Side-chain changes in a minibinder modelled against a Rosoideae B3 domain protein

A leucine on a β-strand, with glutamates close by, is the most distinctive residue of this site, a greasy spot in otherwise polar surroundings. It belongs to the target, the B3 domain-containing protein At2g33720-like from Rosoideae, whose sequence here may be a single domain. The starting design was a helical minibinder of 63 residues. All structures and binding outcomes below were computed, and none was measured.

Target: MAETLLFPSLFASTREEQHLPCALNQAEHRGLDLGLSLGSIAYDPWIIKKKLTVSDLGELSRLLVPKSLTQKHVLRFMNKSLNERVHSSNGELVTVYDCDMKSKHELVFKYWPSSKSYVLQANWKKEFVNVRKLKEGDQIGLYWDARRSIFVFSLLKRAD

Starting design: QNYTLEQLKSIFAEYIKKNSVDETLKLYSDIKEAIAGKKSDKFMEEFKQFVLKIVTEKEREEQ

Computed backbone of the complex, before any changes:
């Protein structure tokens, strides 16, 4: 079901959420079908959370995304054709929105059979790791916005 | 400007010869946003698939 527009008054019941980065927008998009907006202040949209490993920071320039979370929270919302392309050798170009920086990035989303994992790759290192100064243990959040057909990214917590 | 699909393909094929994958994807992002709503879904999908193809080919060559 379609989600409703926010700016910023849509979820006016909790104005602070309307002006917060990505959590507010996500809560509004979900409120129509389950009354989820009622509890949206405590709502955590970062369904996929990952503490970055050394390999996520390396020269392969890819973020490895947990298979089960990807299947449950991303692939379920993709049509058959898109799903097939994600599993093909070339993968699919997807937009990843860095909601902290308010910037759009194009990455390649694909399945890596050898590791039985999904990845976001191409300019991951240059545009996220280097720009955001990401390091081992930093926790990032990621979710798929099915309405816009984009990933949304946030740096949730720096490592100690 | 009102580019045809073949014009966009030509622009990107030449651009990637002299520029990085990262720069090519930034150009794609900018152009996609600029022409959003002005081209059919089929046009946009074919444009995306072409850019993915040339980026993938460049990355293989630079391995």
């Amino acid at each position: 079901m379609a989600e409703t527009l926010l700016f910023p008054s849509l979820f006016a019941s909790t104005r602070e959420e309307q002006h917060l980065p990505c959590a507010l927008n996500q809560a509004e998009h979900r409120g129509l079908d389950l009354g989820l907006s009622l509890g949206s202040i405590a709502y955590d949209p970062w369904i996929i959370k990952k503490k970055l490993t050394v390999s996520d920071l390396g020269e392969l320039s890819r973020l490895l995304v947990p298979k089960s979370l990807t299947q449950k929270h991303v692939l379920r919302f993709m049509n058959k054709s898109l799903n097939e392309r994600v599993h093909s050798s070339n993968g699919e170009l997807v937009t990843v929105y860095d909601c902290d920086m308010k910037s759009k990035h194009e990455l390649v989303f694909k399945y890596w059979p050898s590791s039985k994992s999904y990845v976001l790759q191409a300019n991951w290192k240059k545009e996220f790791v280097n720009v955001r100064k990401l390091k081992e243990g930093d926790q990032i959040g990621l979710y798929w916005d099915a309405r816009r057909s984009i990933f949304v990214f946030s740096l949730l917590k720096r490592a100690d | 400007q009102n580019y045809t699909l073949e014009q966009l393909k030509s622009i990107f094929a030449e651009y990637i010869k002299k520029n990085s994958v990262d720069e090519t994807l930034k150009l794609y992002s900018d152009i996609k946003e600029a022409i959003a709503g002005k081209k059919s879904d089929k046009f946009m999908e074919e444009f995306k698939q072409f850019v993915l193809k040339i980026v993938t080919e460049k990355e293989r060559e630079e391995q």

Helices 2 and 3 of the binder met around that leucine, target Leu93, with target Glu92 and Glu106 alongside. Each mutant was built from and compared with the best design so far, called the reference, which at first was the starting design. All changes were made in the binder.

The first mutant carried L25I in helix 2, where the leucine lay against target Leu93 and Glu106. Predicted affinity rose sharply, and this became the reference. Ile25 kept the same partners, while the backbone of binder Asp22 gained a hydrogen bond to target Asn123. The branched side chain may have seated the helix a little differently, although the contacts hardly explain so large a gain.

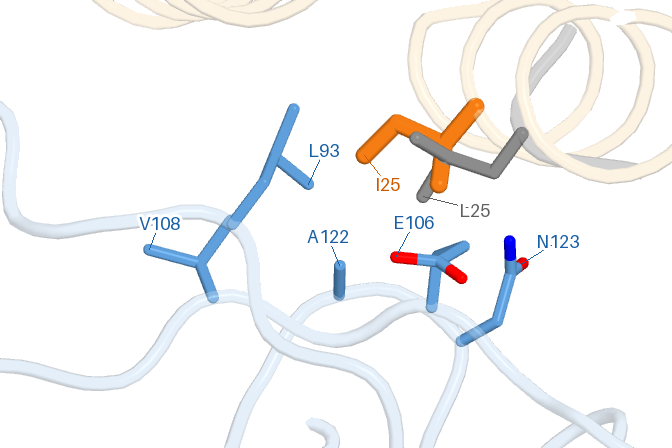
L25I with target Leu93, Glu106 and Asn123; in close-ups the old side chain is gray, the new one orange and the target's residues blue. Each close-up shows one of several predicted models, with close polar atoms joined by dashes; the text goes by what most predictions agree on, which may be fewer bonds.

L52F altered a helix 3 leucine that touched target Asn90, Glu92 and Leu93. The result was a large predicted loss, and no reliable complex emerged. The rigid aromatic ring was probably too bulky to fit against the strand.

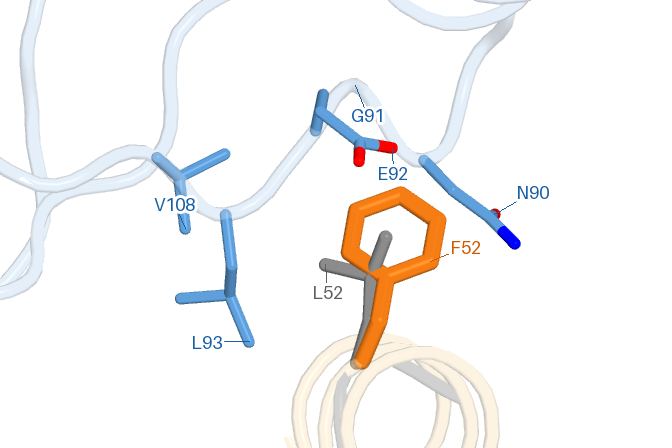
L52F, overlaid on the reference pose, with target Asn90, Glu92 and Leu93.

K48L replaced a lysine that formed a salt bridge with target Glu92 and rested on Leu93, close to the like charge of Arg85. This mutant was predicted to bind far more weakly and could not be placed with confidence. Lysine offers both a greasy stem and a charged tip, and leucine presumably supplied only the grease, leaving the glutamate without its partner.

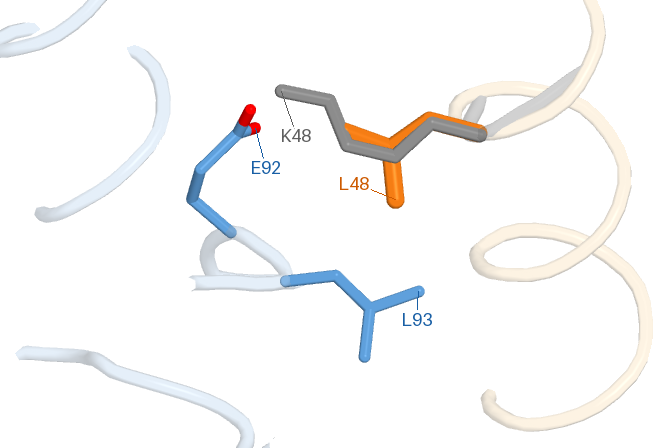
K48L, overlaid on the reference pose, with target Glu92 and Leu93.

L52V shortened the side chain facing target Asn90, Glu92 and Leu93. Predicted affinity fell steeply. Val52 still reached Asn90 and Leu93 but not Glu92, and binder Gln49 lost its hydrogen bond to that glutamate. Thinner contact in this setting, or valine's poor fit to a helix, may have been responsible.

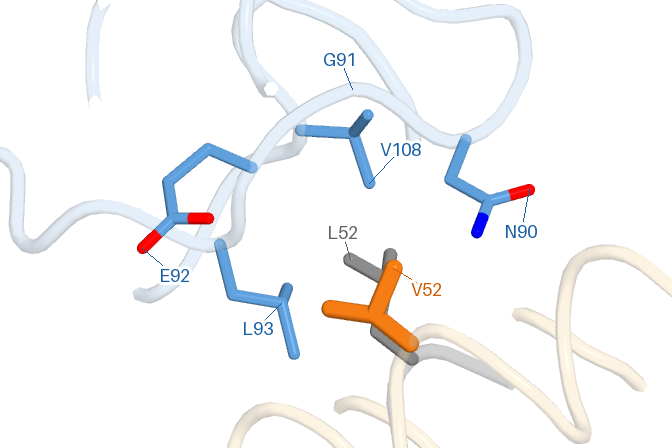
L52V with target Asn90, Glu92, Leu93 and Val108.

In D22Q/E45K/Q49R/L52A, the original Asp22 contacted target Asn123, Glu45 paired with target Arg85, Gln49 hydrogen-bonded to target Glu92, and Leu52 sat beside target Leu93. The set was predicted to be severely damaging, with no dependable pose. Extra positive charge near Arg85 was a plausible cause, but no change was isolated.

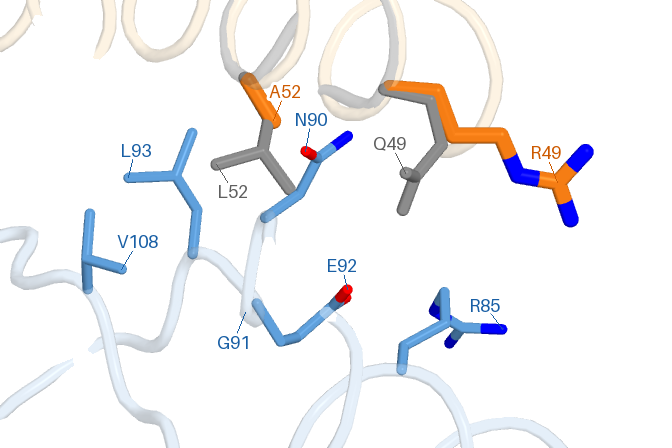
L52A and Q49R, overlaid on the reference pose, with target Arg85, Asn90, Glu92 and Leu93.

D22L/S29K changed the aspartate at target Asn123 and a serine touching target Glu106. Predicted affinity decreased greatly. Leu22 kept the backbone hydrogen bond and added contact with target Ala122, while Lys29 lay against target Lys104 and Glu106. More contact was not enough, perhaps because leucine suited the polar surroundings poorly or because two lysines were brought together.

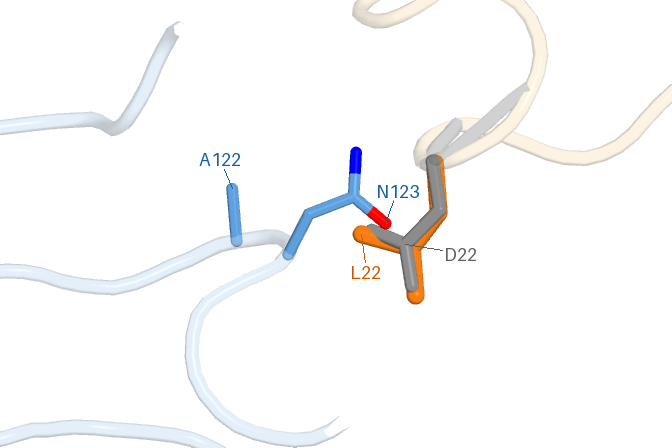
D22L, with the earlier binder overlaid on the new pose, beside target Ala122 and Asn123.

E33K/E45N/Q49W/V51Y replaced binder residues that touched target Lys104, Arg85, Glu92 and Leu93, respectively. A large predicted loss followed, and the binder found no convincing position. Both glutamates had formed salt bridges, so their removal could account for it, as could crowding by the new aromatic rings.

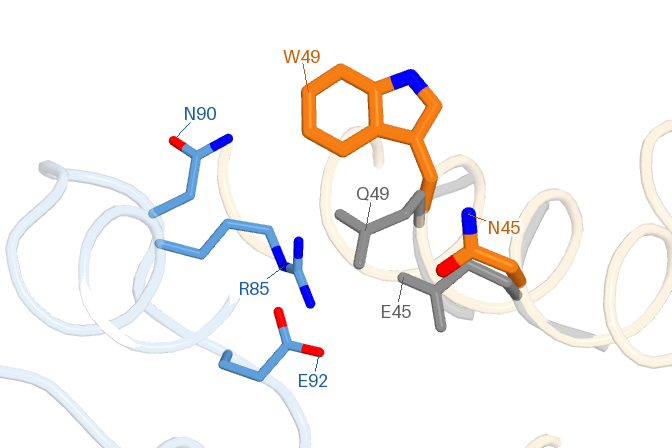
Q49W and E45N, overlaid on the reference pose, with target Arg85, Asn90 and Glu92.

I25M/K26R/S29T/L52I was chemically conservative. Binder Ile25 and Leu52 both met target Leu93, Lys26 grazed target Asn123 and Glu127, and Ser29 touched target Glu106. The mutant was predicted to bind much more weakly, without a trustworthy pose. Side-chain shape may have mattered as well as chemical class, though the responsible change could not be identified.

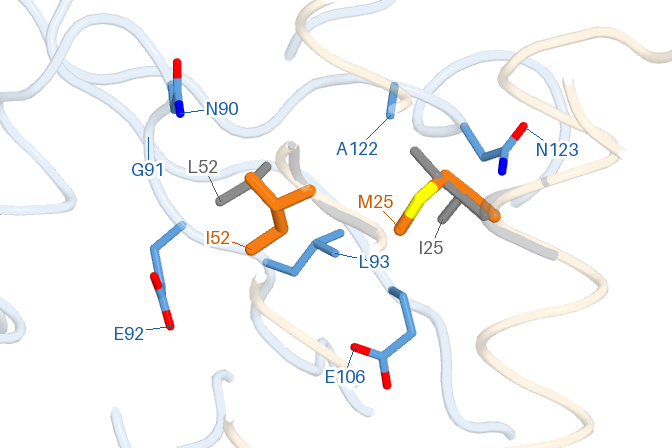
I25M and L52I, overlaid on the reference pose, with target Asn90, Glu92, Leu93 and Glu106.

I25T/E33D changed the isoleucine on target Leu93 and Glu106 and the glutamate paired with target Lys104. Predicted affinity fell far below that of the reference, and the placement was uncertain. Threonine offers less nonpolar surface and aspartate a shorter reach, so either could have contributed.

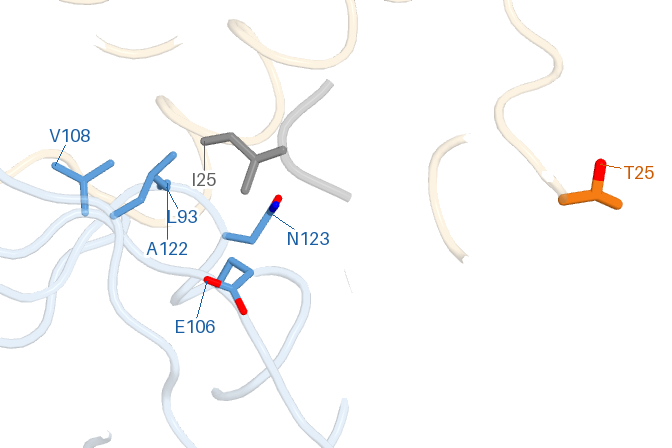
I25T from the double mutant, overlaid on the reference pose, with target Leu93 and Glu106.

I25T was then made alone, at the same contact with target Leu93 and Glu106. It was predicted to be highly damaging, again with no settled pose, so E33D was not needed to explain the preceding result. Threonine is branched like isoleucine, which suggested that the position needed hydrophobic bulk and that branching was insufficient.

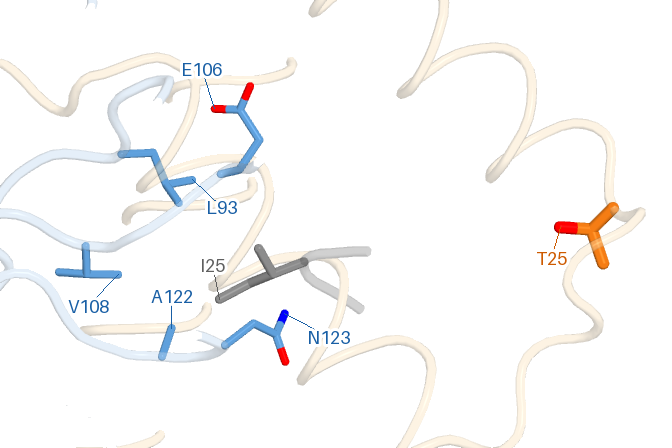
I25T alone, overlaid on the reference pose, with target Leu93, Glu106 and Val108.

D22S/I31V changed the aspartate beside target Asn123 and an isoleucine with no consistent target contact. Predicted affinity increased, and the mutant became the reference. Ser22 kept the backbone bond and added hydrogen bonds to target Asn123 and Lys126. Val31 met Phe7 and Phe11 near the target's N-terminus, where binder Tyr3 also reached Phe7 and Leu10, and binder Leu8 reached Phe7. Binder Ile25 lost touch with target Leu93, and Leu52 with target Glu92. The new hydrogen bonds and the second hydrophobic patch could each have helped.

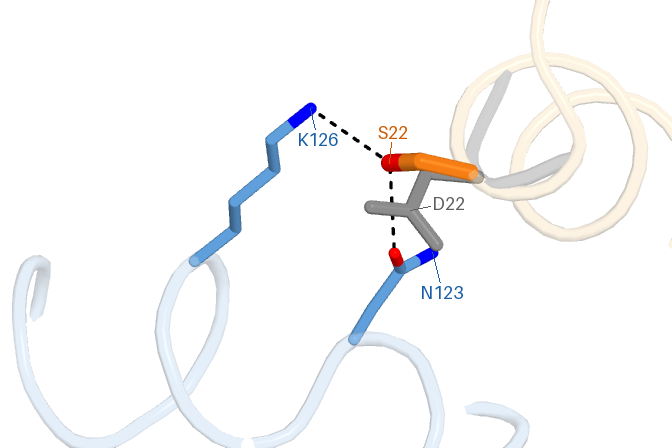
D22S, with the earlier binder overlaid on the new pose, beside target Asn123 and Lys126.

L8V/A34V altered a leucine on target Phe7 and an alanine on target Leu10 and Phe11. The pair was predicted to be tolerated, with affinity essentially unchanged, and was not carried forward. Both valines kept the earlier partners, suggesting that this patch accepted modest differences in nonpolar size.

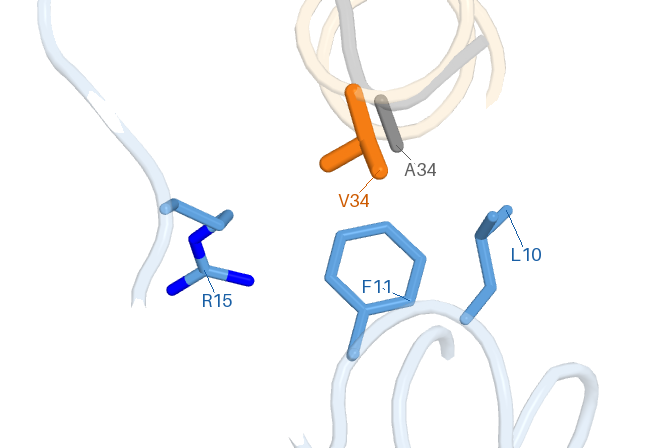
A34V with target Leu10, Phe11 and Arg15.

In I25N/L27M/Q49S/R60Y, the original Ile25 touched target Glu106, Leu27 covered target Glu3, Leu6 and Phe7, Gln49 bonded to target Glu92, and Arg60 brushed target Asn90. Predicted affinity decreased drastically, and no credible complex formed. A polar residue at position 25 echoed the threonine result, but the other changes might have shared the blame.

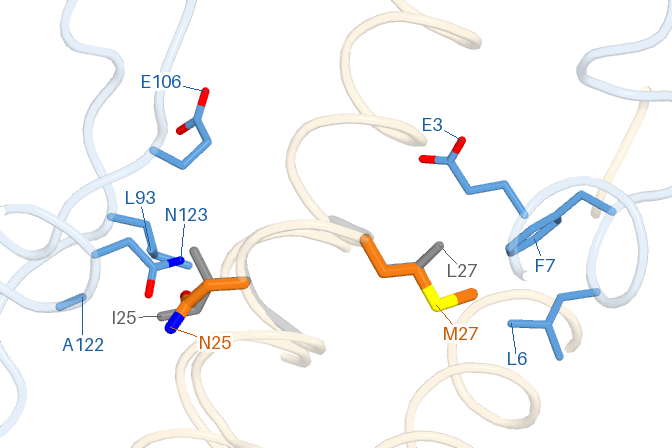
I25N and L27M, overlaid on the reference pose, with target Glu3, Leu6, Phe7, Leu93 and Glu106.

D30N/V31A/L52V/R60H spanned both patches. Binder Asp30 lay against target Glu3 and Phe11, Val31 against target Phe7 and Phe11, and Leu52 against target Leu93, while Arg60 scarcely reached target Asn90. The predicted loss was large. The binder adopted a different pose, with Val52 on target Leu60, Arg62 and Trp112 and the other new residues making no lasting contact. Trimming hydrophobic side chains at both patches may have released it.

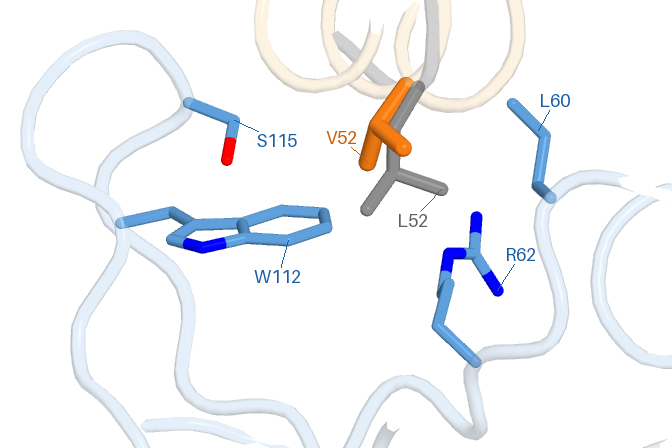
L52V, with the earlier binder overlaid on the new pose, beside target Leu60, Arg62 and Trp112.

K32D/E45K reversed two charges. The lysine had paired with target Glu106 and hydrogen-bonded to Thr95, and the glutamate had paired with target Arg85, although it also lay near Glu92. The mutant was predicted to bind far more weakly, and its pose was unreliable. Each salt bridge would probably have become a repulsion.

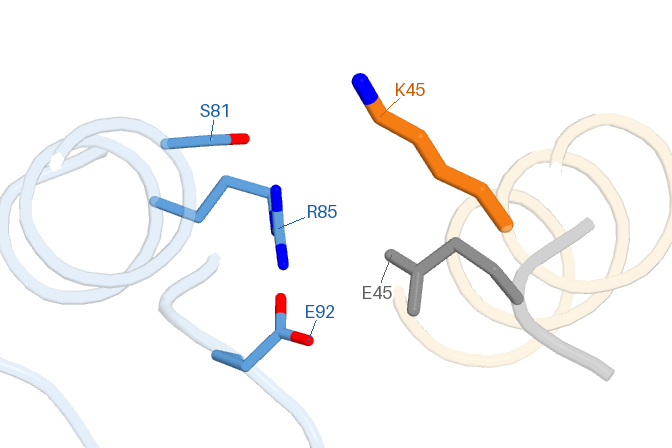
E45K with target Ser81, Arg85 and Glu92.

Y15V/I25V/E45Q/L52N replaced binder residues touching target Leu6, Glu106, Arg85 and Leu93, respectively. Predicted affinity fell heavily, and the pose shifted. Asn52 hydrogen-bonded to the target backbone at Asn90, Gly91 and Leu93, and Val25 touched target Glu106 and Asn123. However, Gln45 only skimmed Arg85, Val15 lost steady contact, and binder Tyr3, Leu8 and Ile11 left target Phe7. The new hydrogen bonds apparently did not repay the lost packing and salt bridge.

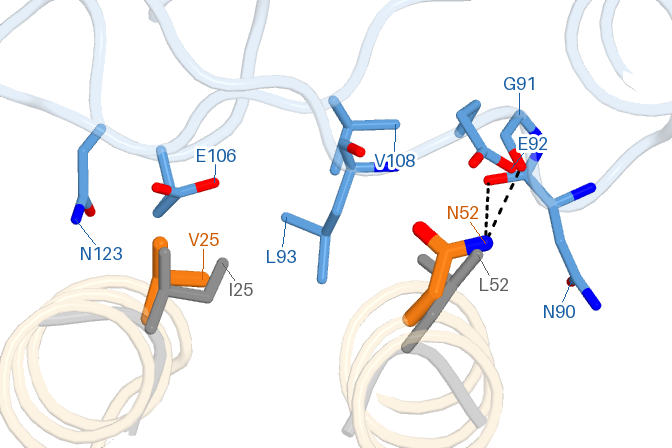
L52N and I25V with target Asn90, Gly91, Leu93, Glu106 and Asn123.

L8P/I11L changed two helix 1 residues that lay on target Phe7, the isoleucine also touching target Leu6. Predicted affinity decreased. Pro8 made no stable contact, Leu11 merely grazed target Glu3, and binder Tyr3 and Tyr15 came away from the patch. Proline, which cannot donate a helical backbone hydrogen bond, may have distorted the helix, though it was not tried alone.

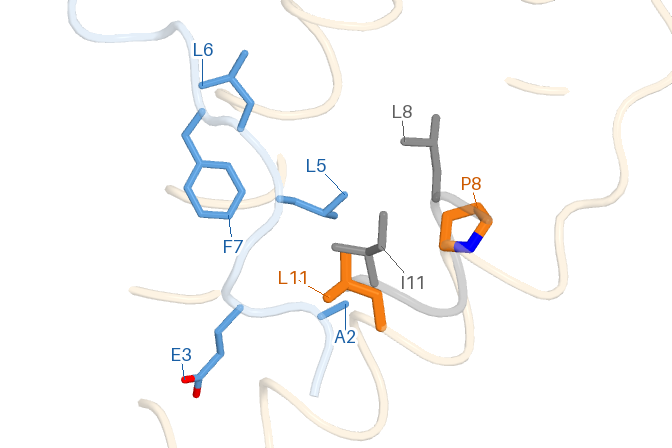
I11L and L8P with target Glu3, Leu6 and Phe7.

In I25L/D30K/L52A/E59M, the original Ile25 touched target Glu106, Asp30 lay on target Phe11 and against the like charge of Glu3, Leu52 met target Leu93, and Glu59 had no regular partner. This mutant was predicted to bind more tightly and became the reference. Lys30 formed a salt bridge with Glu3, Leu25 regained Leu93, Ala52 still touched it, and Met59 settled on target Gln121 and Ala122. Binder Lys26 paired with target Glu127, although Ser22 and Gln49 gave up hydrogen bonds. Relief of repulsion and added nonpolar contact were likely contributors, but none of the changes could be credited individually.

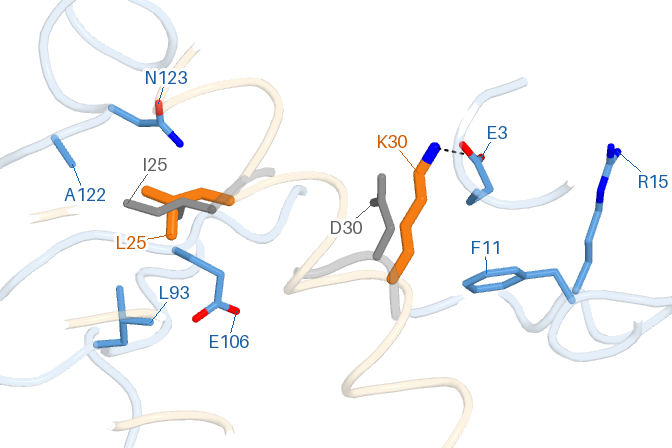
I25L and D30K with target Glu3, Phe11, Leu93 and Glu106.

That mutant was the best design overall, with a confidently modelled interface and a large predicted gain over the start. It differed from the start by D22S/D30K/I31V/L52A/E59M, position 25 having returned to leucine.

Final design: QNYTLEQLKSIFAEYIKKNSVSETLKLYSKVKEAIAGKKSDKFMEEFKQFVAKIVTEKMREEQ

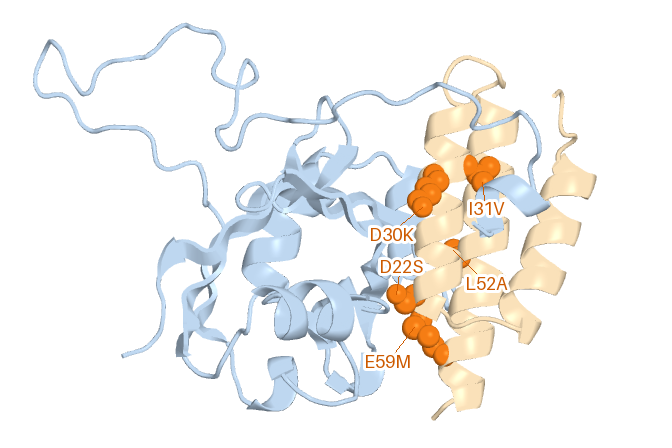
The whole final complex, with the target pale blue, the binder pale orange and side chains that differ from the start as orange spheres.

The predictions favored a binder that covered two hydrophobic patches. Target Leu93 was met by binder positions 25, 28, 48, 51 and 52. Position 25 suited isoleucine or leucine, depending on its neighbors, and disfavored threonine. Position 52 accepted leucine, or alanine alongside other changes, whereas phenylalanine and valine each brought a large predicted loss. Target Leu6, Phe7, Leu10 and Phe11 were best covered by nonpolar side chains from an intact helix 1 and from binder positions 27, 31 and 34.

Around these patches, the favored designs matched charges, placing binder Lys48 at target Glu92, Lys32 at Glu106, Glu45 at Arg85, Glu33 at Lys104, Lys30 at Glu3 and Lys26 at Glu127. Only Lys48 was tested alone. They also placed a small polar residue at position 22 beside target Asn123, and the best added methionine at position 59 against target Gln121 and Ala122. The predictions argued against breaking those charge pairs, putting proline in helix 1, or trading hydrophobic cover for polar contacts.